Target, a biotin/lipoyl-binding protein from Erysipelotrichia (possibly one domain of it): MKIYKIKVNGKTYRVELESIEQVSTVPIKEKRKEEPKKILSDEGGKRVVSPIQGQISNIKVKVGNKVKKGDVLLIIEAMKLENEIVSSFDGEVAQILVTKGQNVKANEPVVIIE

Starting antibody Fv, with each chain numbered sequentially: VH: EVQLQQSGAELVKPGASVKLSCTASGFSITDDWIHWVKQRPEQGLEWIGRIFAGSGRTKYDPKFQGKATITADTSSNTAYLQLSSLTSEDTAVYYCARLPNEAYWGQGTTLTVSS VL: DIVLTQSQKFMSTSVGDRVSVTCKASQNIGYLVAWYQQKPGQSPKALIYSASNRHSGVPDRFTGSGSGTDFTLTISNVQSEDLAEYFCQQYYRLPYTFGGGTKLEIK

The predicted pose of the binder on its target:
Amino acid sequence: MKIYKIKVNGKTYRVELESIEQVSTVPIKEKRKEEPKKILSDEGGKRVVSPIQGQISNIKVKVGNKVKKGDVLLIIEAMKLENEIVSSFDGEVAQILVTKGQNVKANEPVVIIE
Amino acid sequence: EVQLQQSGAELVKPGASVKLSCTASGFSITDDWIHWVKQRPEQGLEWIGRIFAGSGRTKYDPKFQGKATITADTSSNTAYLQLSSLTSEDTAVYYCARLPNEAYWGQGTTLTVSS
Amino acid sequence: DIVLTQSQKFMSTSVGDRVSVTCKASQNIGYLVAWYQQKPGQSPKALIYSASNRHSGVPDRFTGSGSGTDFTLTISNVQSEDLAEYFCQQYYRLPYTFGGGTKLEIK
């Protein structure tokens, strides 16, 4: 258990940290983070999951379609209501994991975007 | 009605190359992945790779890189598997297929590599 | 690579029986498992996708179950035409991989 002294807006606080990890103190050049998944893009991809349990009533996209965040990918019927499932990512539809009429559970992957 | 019609059996000598074909009907190969799978009795089913002819994108199992080349001709609705530097280990039945949730397998092409 | 193990290579049963073919994945693959039937001298035929969804035209005596690492294909009321080899396949991650197969003999 260690107590640290931290200064915020000129005011000093004592805090207890559960853990501490030291990072490099050399100058950090601001660089846009890219590439961590570039090599693995087809292996795992970005998985859009269903937020709800229900039945696939319609699929609005095809493999190869380009999409942006918020674009409707498919429709799930739950409790007599149709719910639009939208892309959480910009990219290209790499795989559609479900078919019309299929029952899905919450958090089940439905589309892979790359 | 979906069909995948594969080319006929091949008997080839070691060191040669061969190009196997897979012609689709009932759908366009620009609309889905076409996969290639190798089957040998003792090794089972081995996924070789896939092509999305709409963009020309391919992916391979690393153990087939340098051995296999997957191409497509959208005008004839046909995918191809080319195998190079053939050895006896390439003797197998080769399938083209749509996988997995609208899966359909071609009838297979038997390749025999023998001197 | 994700390894799929079908621990029973060979099974023998009788018409009318119920049999279960198992498939164990080397890591969690969710529901992303398919099952195929290959009769002697024929190409594989699709049975199940997403662990439990039957393909069109597949008899309802074929059922799939499981998630995560343990998957089962159950054939109820086995028929003589079910003589085949059965393979599981994962499509969670490339390269796609198959189980080693389970040959079902009908007596």
């Amino acid at each position: 258990m260690k107590i640290y002294k931290i200064k915020v807006n000129g005011k000093t606080y004592r805090v207890e940290l559960e853990s501490i990890e030291q990072v490099s103190t050399v100058p950090i050049k601001e660089k846009r983070k890219e590439e961590p998944k570039k090599i693995l893009s087809d292996e795992g991809g970005k998985r859009v999951v269903s937020p709800i349990q229900g039945q696939i009533s319609n699929i609005k996209v095809k493999v190869g379609n380009k999409v942006k965040k918020g674009d409707v990918l498919l429709i799930i019927e739950a409790m007599k209501l149709e719910n639009e499932i939208v892309s959480s990512f910009d990219g290209e539809v790499a795989q559609i994991l479900v078919t019309k009429g299929q029952n899905v559970k919450a958090n089940e992957p439905v589309v892979i975007i790359e | 009605e979906v069909q995948l019609q594969q080319s006929g059996a091949e008997l080839v000598k070691p060191g040669a190359s061969v190009k196997l074909s897979c012609t689709a009907s009932g759908f366009s190969i620009t609309d889905d992945w076409i996969h290639w799978v190798k089957q040998r009795p003792e090794q089972g089913l081995e996924w070789i790779g896939r092509i999305f002819a709409g963009s020309g994108r391919t992916k391979y199992d690393p153990k087939f890189q340098g051995k296999a080349t997957i191409t497509a001709d959208t005008s004839s609705n046909t995918a191809y598997l080319q195998l190079s530097s053939l050895t006896s280990e390439d003797t197998a039945v080769y399938y083209c297929a749509r996988l997995p949730n609208e899966a359909y397998w071609g009838q297979g092409t038997t390749l025999t590599v023998s001197s | 690579d994700i390894v799929l193990t079908q621990s029973q290579k060979f099974m023998s049963t009788s018409v009318g029986d119920r049999v279960s073919v198992t498939c164990k994945a080397s890591q969690n693959i969710g529901y992303l498992v398919a099952w195929y039937q290959q009769k002697p001298g024929q190409s594989p035929k699709a049975l199940i996708y997403s662990a439990s969804n039957r393909h069109s035209g597949v008899p309802d005596r074929f059922t799939g179950s499981g998630s995560g690492t343990d998957f089962t294909l159950t054939i109820s009321n086995v028929q003589s035409e079910d003589l085949a080899e059965y393979f599981c396949q994962q499509y969670y991650r490339l390269p796609y991989t198959f189980g080693g197969g389970t040959k079902l003999e009908i007596k």

The site centred on the target's A94 to T99 stretch, flanked by V63, G64, E92 and E114 on the heavy-chain side and by E43, R47 and E108 on the light-chain side. All structures and binding effects here were computed, and none was measured. Each round modified the best design so far, the reference.

The first round changed light Y to D at position 31 and Y to T at position 92, which in silico should lower affinity greatly. Y31 had packed on target E108, while Y92 lay against target R47 and hydrogen-bonded to it through its backbone. The variant had no reliable pose. Losing two rings and placing a carboxylate near E108 were both plausible causes.

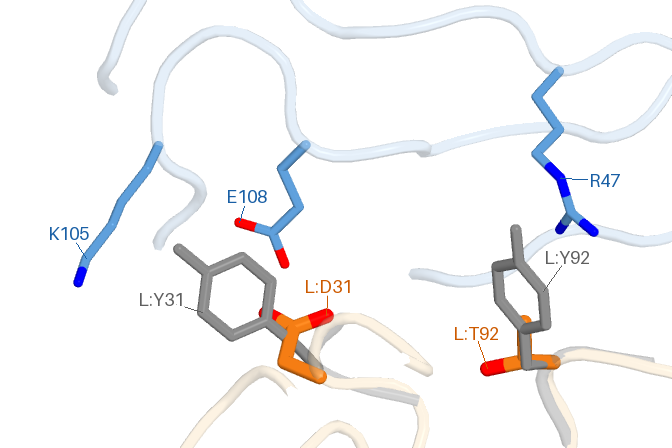
Light Y31D and Y92T laid onto the earlier pose near target R47, K105 and E108, with old side chains gray, new ones orange and target residues blue. Here and below, any dashes link polar atoms that lie close in one sampled model; the discussion ignores those that don't recur across predictions.

For heavy T to I at position 58 with light R to K at position 93, the takeaway was improved predicted binding. R93 had packed on target E43 but sat near the like charge of target R47, which K93 only grazed. The pose shifted, and heavy S55 gained a hydrogen bond to target E92. Eased repulsion may have helped, though I58, despite making no steady contact, could not be excluded. Both were kept.

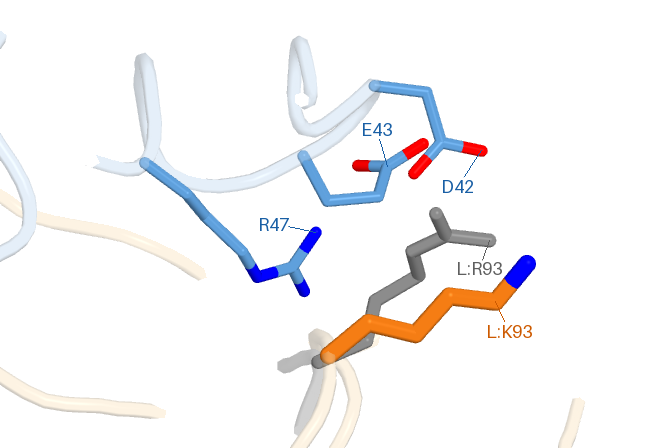
Light R93K near target D42, E43 and R47.

Following light Y to L at position 91 and L to I at position 94, the modelled complex was much less stable. Y91 had rested on target L97 and L94 on target E43. No dependable pose emerged, so the lost ring could not be separated from the altered branching.

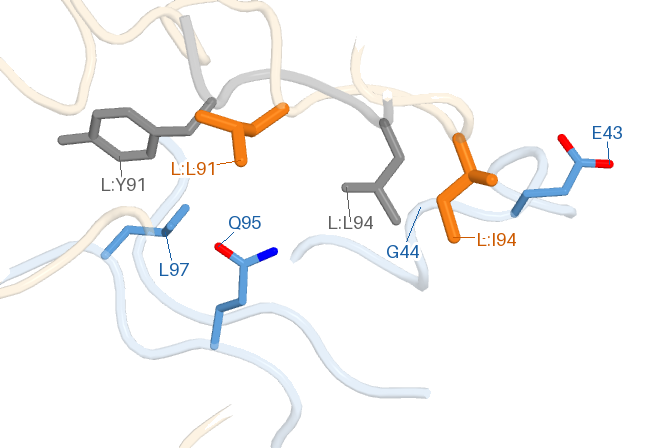
Light Y91L and L94I near target E43, G44, Q95 and L97.

The form with light Y to L at position 92 and Y to T at position 96 was predicted to grip far less tightly, and could not be placed confidently. It gave up the ring against target R47, and threonine was probably too short to reproduce Y96's hydrogen bond to target Q95.

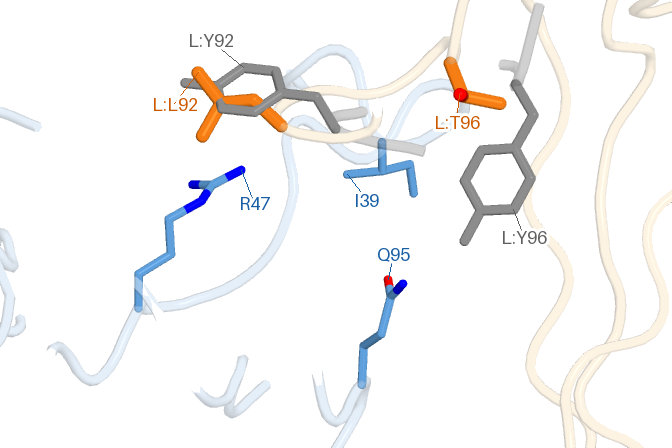
Light Y92L and Y96T near target I39, R47 and Q95.

For light L to Y at position 32, the computed outcome against the reference was a loss. Leucine had packed on target L97. Tyrosine added packing on target V98 and E108 and hydrogen bonds to E108 and the P109 backbone. But the pose moved, costing light Y31 and Y92 their packing and light Y49 its hydrogen bond to target T99. The bulkier ring apparently made its contacts at its neighbours' expense.

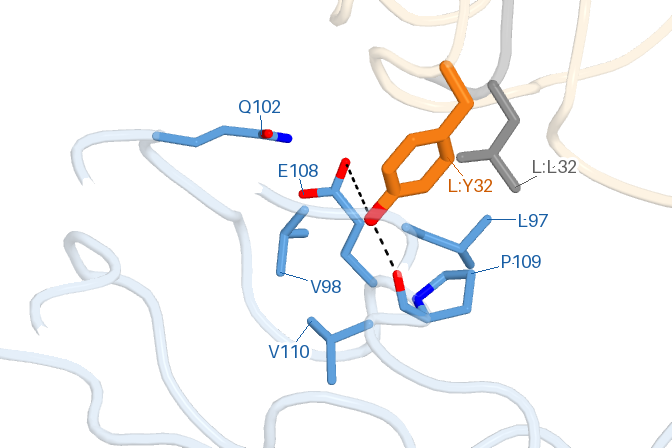
Light L32Y among target L97, V98, Q102, E108, P109 and V110.

In silico, light Y to V at position 92 should sharply lower affinity. With this substitution alone, the pose became uncertain. Valine could in principle keep the backbone hydrogen bond to target R47, so the ring, a good partner for arginine's flat, charged end, seemed the important part.

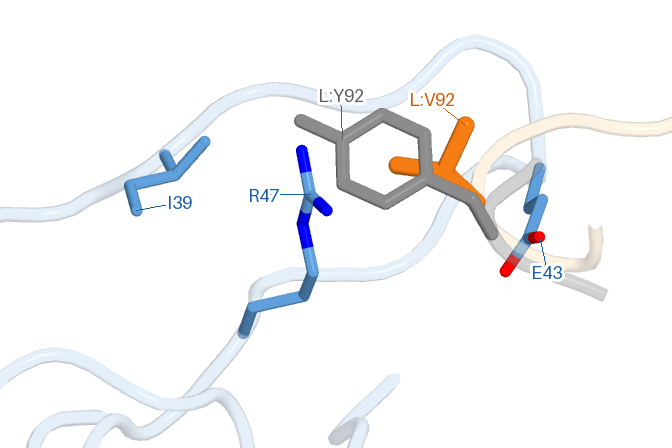
Light Y92V near target I39, E43 and R47.

With light G to Y at position 30, predicted binding improved. Glycine had made no steady contact, whereas tyrosine packed on target E108 and P109. Covering this additional surface apparently outweighed the loss of light Y49's hydrogen bond to target T99 as the pose shifted. Y30 joined the reference.

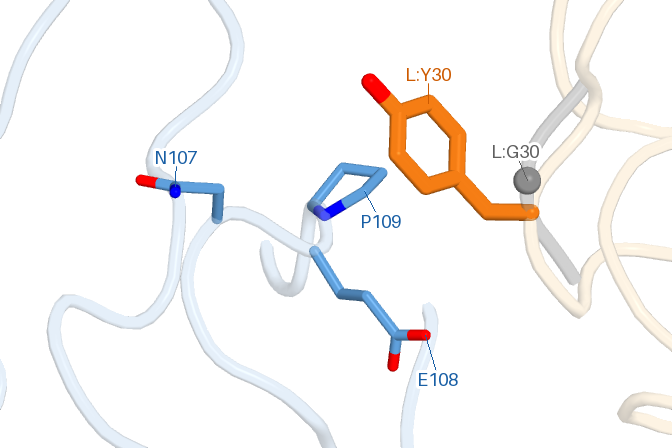
Light G30Y near target N107, E108 and P109.

After light Y to G at position 30 and K to R at position 93, the complex was predicted to be far less stable. These reversions removed the packing on target E108 and P109 and left arginine brushing target R47. Light Y31 also lost a hydrogen bond to the target P109 backbone. Light Y49 recovered its bond to target T99, evidently too little to compensate.

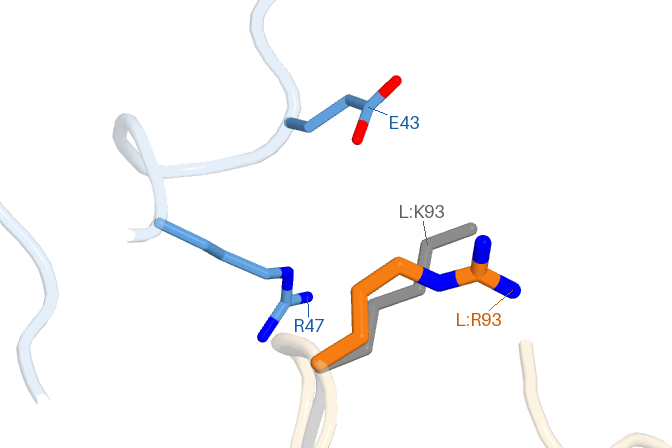
Light K93R near target E43 and R47.

The form carrying heavy F to Y at position 52 and light Y to F at position 49 gripped much less tightly in the model. Y52 kept the packing on target V63 and G64 and added a hydrogen bond to the V63 backbone. F49, however, hardly reached target T99, where tyrosine had packed, and the shifted pose took light Y30 off target E108. Either substitution could have been responsible.

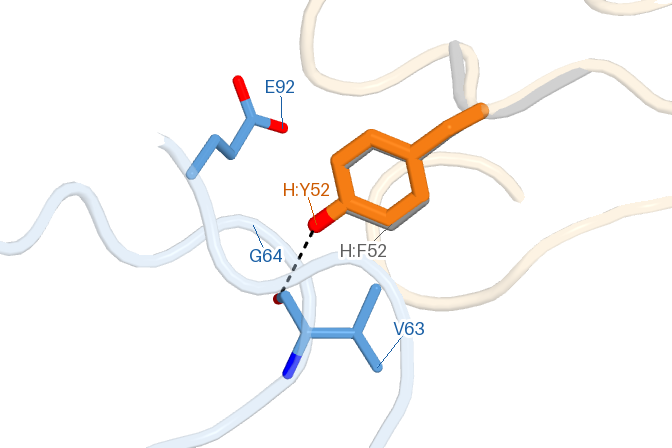
Heavy F52Y near target V63, G64 and E92, with the old binder laid onto the new pose.

Light Y to Q at position 91 gave a large predicted loss relative to the reference. Tyrosine had packed on target L97, while glutamine merely skimmed target Q95. Although heavy W33 gained packing on target A94, a flexible polar side chain seemed a poor replacement for a ring against leucine.

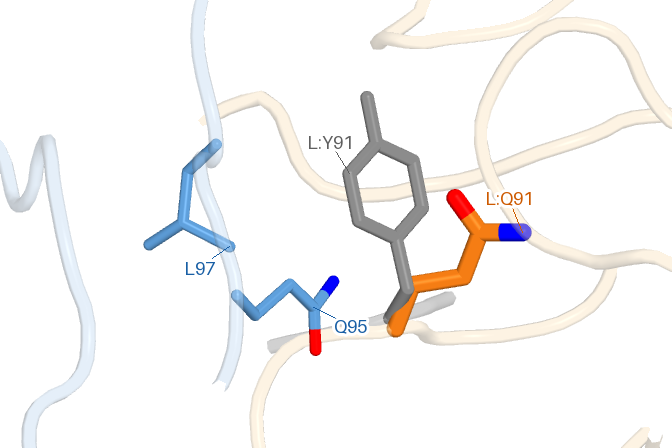
Light Y91Q near target Q95 and L97.

In silico, light Y to F at position 31 should raise affinity. The ring stayed on target V98 and E108 but gave up its hydrogen bond to the P109 backbone, and light K93 picked up target D42. Perhaps that bond had not repaid the cost of stripping water from the hydroxyl. F31 was carried forward.

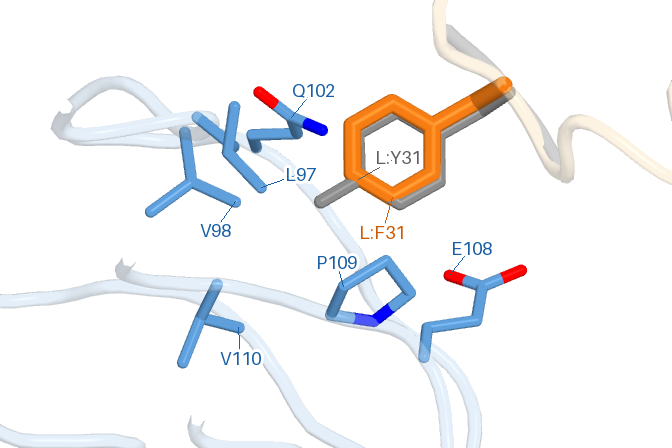
Light Y31F among target L97, V98, Q102, E108, P109 and V110.

Heavy P to D at position 100 together with light L to V at position 32 improved computed binding. Their own contacts hardly changed: position 100 still grazed target Q95, and position 32 still packed on target L97. Elsewhere, heavy W33 gained packing on target A94, heavy N101 bonded to the L97 backbone, and light F31 reached L97. A smaller side chain or a freer loop may have let the neighbours settle. Both were retained, their contributions unresolved.

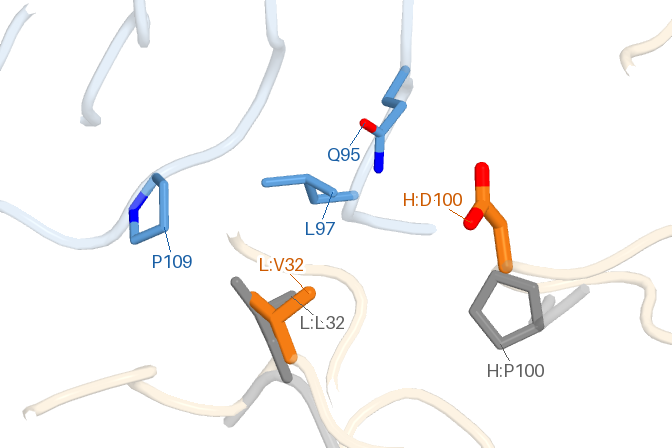
Heavy P100D and light L32V near target Q95, L97 and P109.

Following heavy R to S at position 50, the modelled complex was less stable. Arginine had hydrogen-bonded to target Q95 and formed a salt bridge with target E114, and serine reached neither. Heavy K59 took over the bridge, but heavy W33, heavy N101 and light Y91 each lost a contact, suggesting that R50 also steadied the surrounding interface.

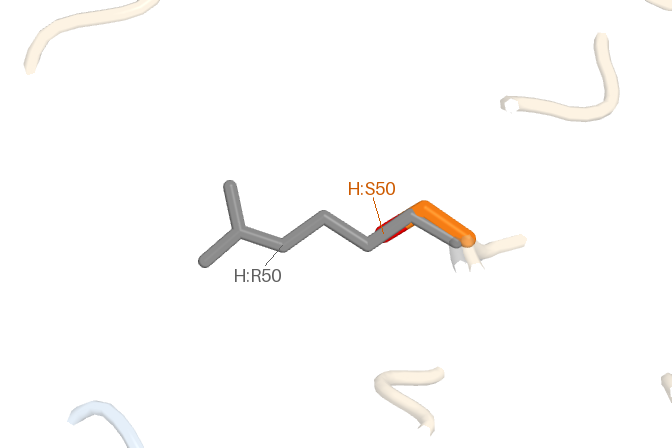
Heavy R50S, with the old binder laid onto the new pose and no target residue close enough to draw.

The variant with heavy R to M at position 50 and light Y to Q at position 91 was expected to grip far more weakly, and had no trustworthy pose. Methionine offered length without a charge for target E114, and glutamine again removed the ring from target L97. Since Q91 had been costly alone, methionine's share was unclear.

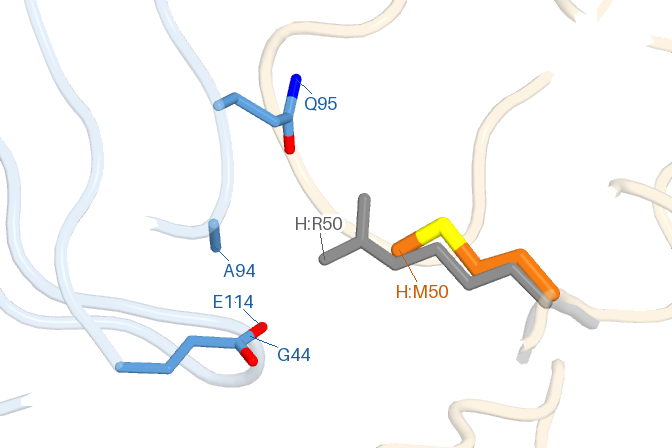
Heavy R50M laid onto the earlier pose near target G44, A94, Q95 and E114.

For light Y to F at position 91 and Y to S at position 92, the predicted outcome was a large loss. Both backbone hydrogen bonds, to target Q95 and R47, survived, and serine added another bond to R47. Yet position 91 no longer packed on target L97, nor position 92 on target R47 and P109. Hydrogen bonds apparently could not replace that packing.

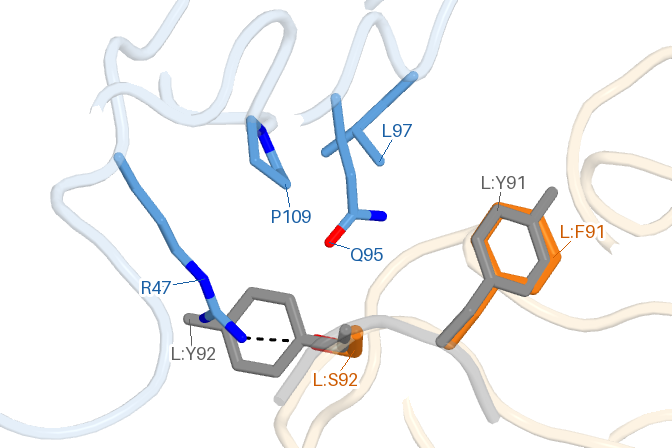
Light Y91F and Y92S near target R47, Q95, L97 and P109.

In silico, heavy W to F at position 33 with light Y to W at position 49 should lower affinity substantially. F33 packed on target V63 and A94 but lacked the indole NH for bonding to the A94 backbone. W49 spread from target T99 onto L97 and V98. The pose shifted, and heavy R50 and N101 lost their hydrogen bonds to target Q95 and L97. The missing donor and the added bulk were both candidates.

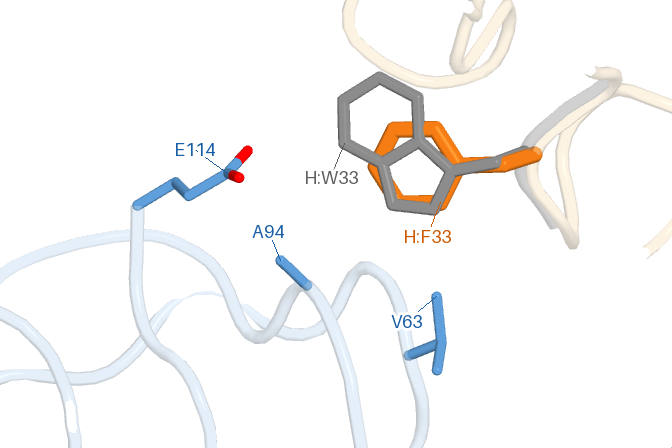
Heavy W33F near target V63, A94 and E114, with the old binder laid onto the new pose.

The best design came from round twelve and carried heavy I58 and D100 with light Y30, F31, V32 and K93. Its interface was confidently modelled, and its predicted binding was far better than the starting antibody's.

Final sequence: VH: EVQLQQSGAELVKPGASVKLSCTASGFSITDDWIHWVKQRPEQGLEWIGRIFAGSGRIKYDPKFQGKATITADTSSNTAYLQLSSLTSEDTAVYYCARLDNEAYWGQGTTLTVSS VL: DIVLTQSQKFMSTSVGDRVSVTCKASQNIYFVVAWYQQKPGQSPKALIYSASNRHSGVPDRFTGSGSGTDFTLTISNVQSEDLAEYFCQQYYKLPYTFGGGTKLEIK

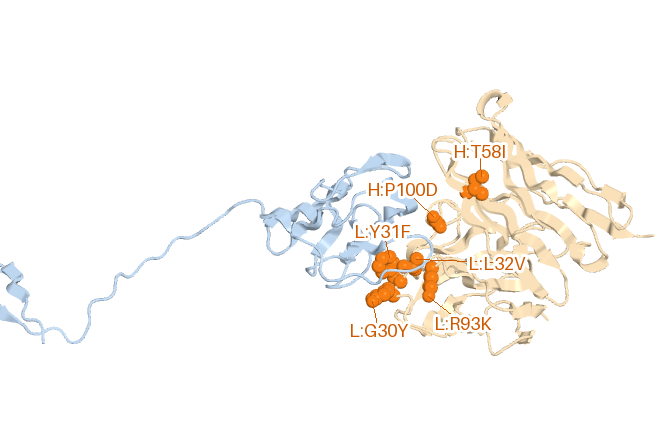
The whole final complex, with the target pale blue, the binder pale orange and side chains that differ from the start as orange spheres.

On the light chain, the predictions favored rings over the target's L97, V98, E108 and P109: tyrosine at 30 and 91 and phenylalanine at 31, beside a compact aliphatic residue at 32. Target R47 was best met by light Y92, probably with lysine rather than arginine at 93. On the heavy chain, they favored R50 against target Q95 and E114, in an interface where S55 and R57 engaged target E92 and N101 bonded to the L97 backbone. Heavy W33 and F52 and light Y49, L94 and Y96 looked worth keeping, although they were changed only in pairs. The substitutions to avoid were non-aromatic residues at light 91 or 92, a large ring at light 32 and loss of the long cation at heavy 50. Extra contacts were no guarantee of better predicted binding when they came at the cost of existing ones.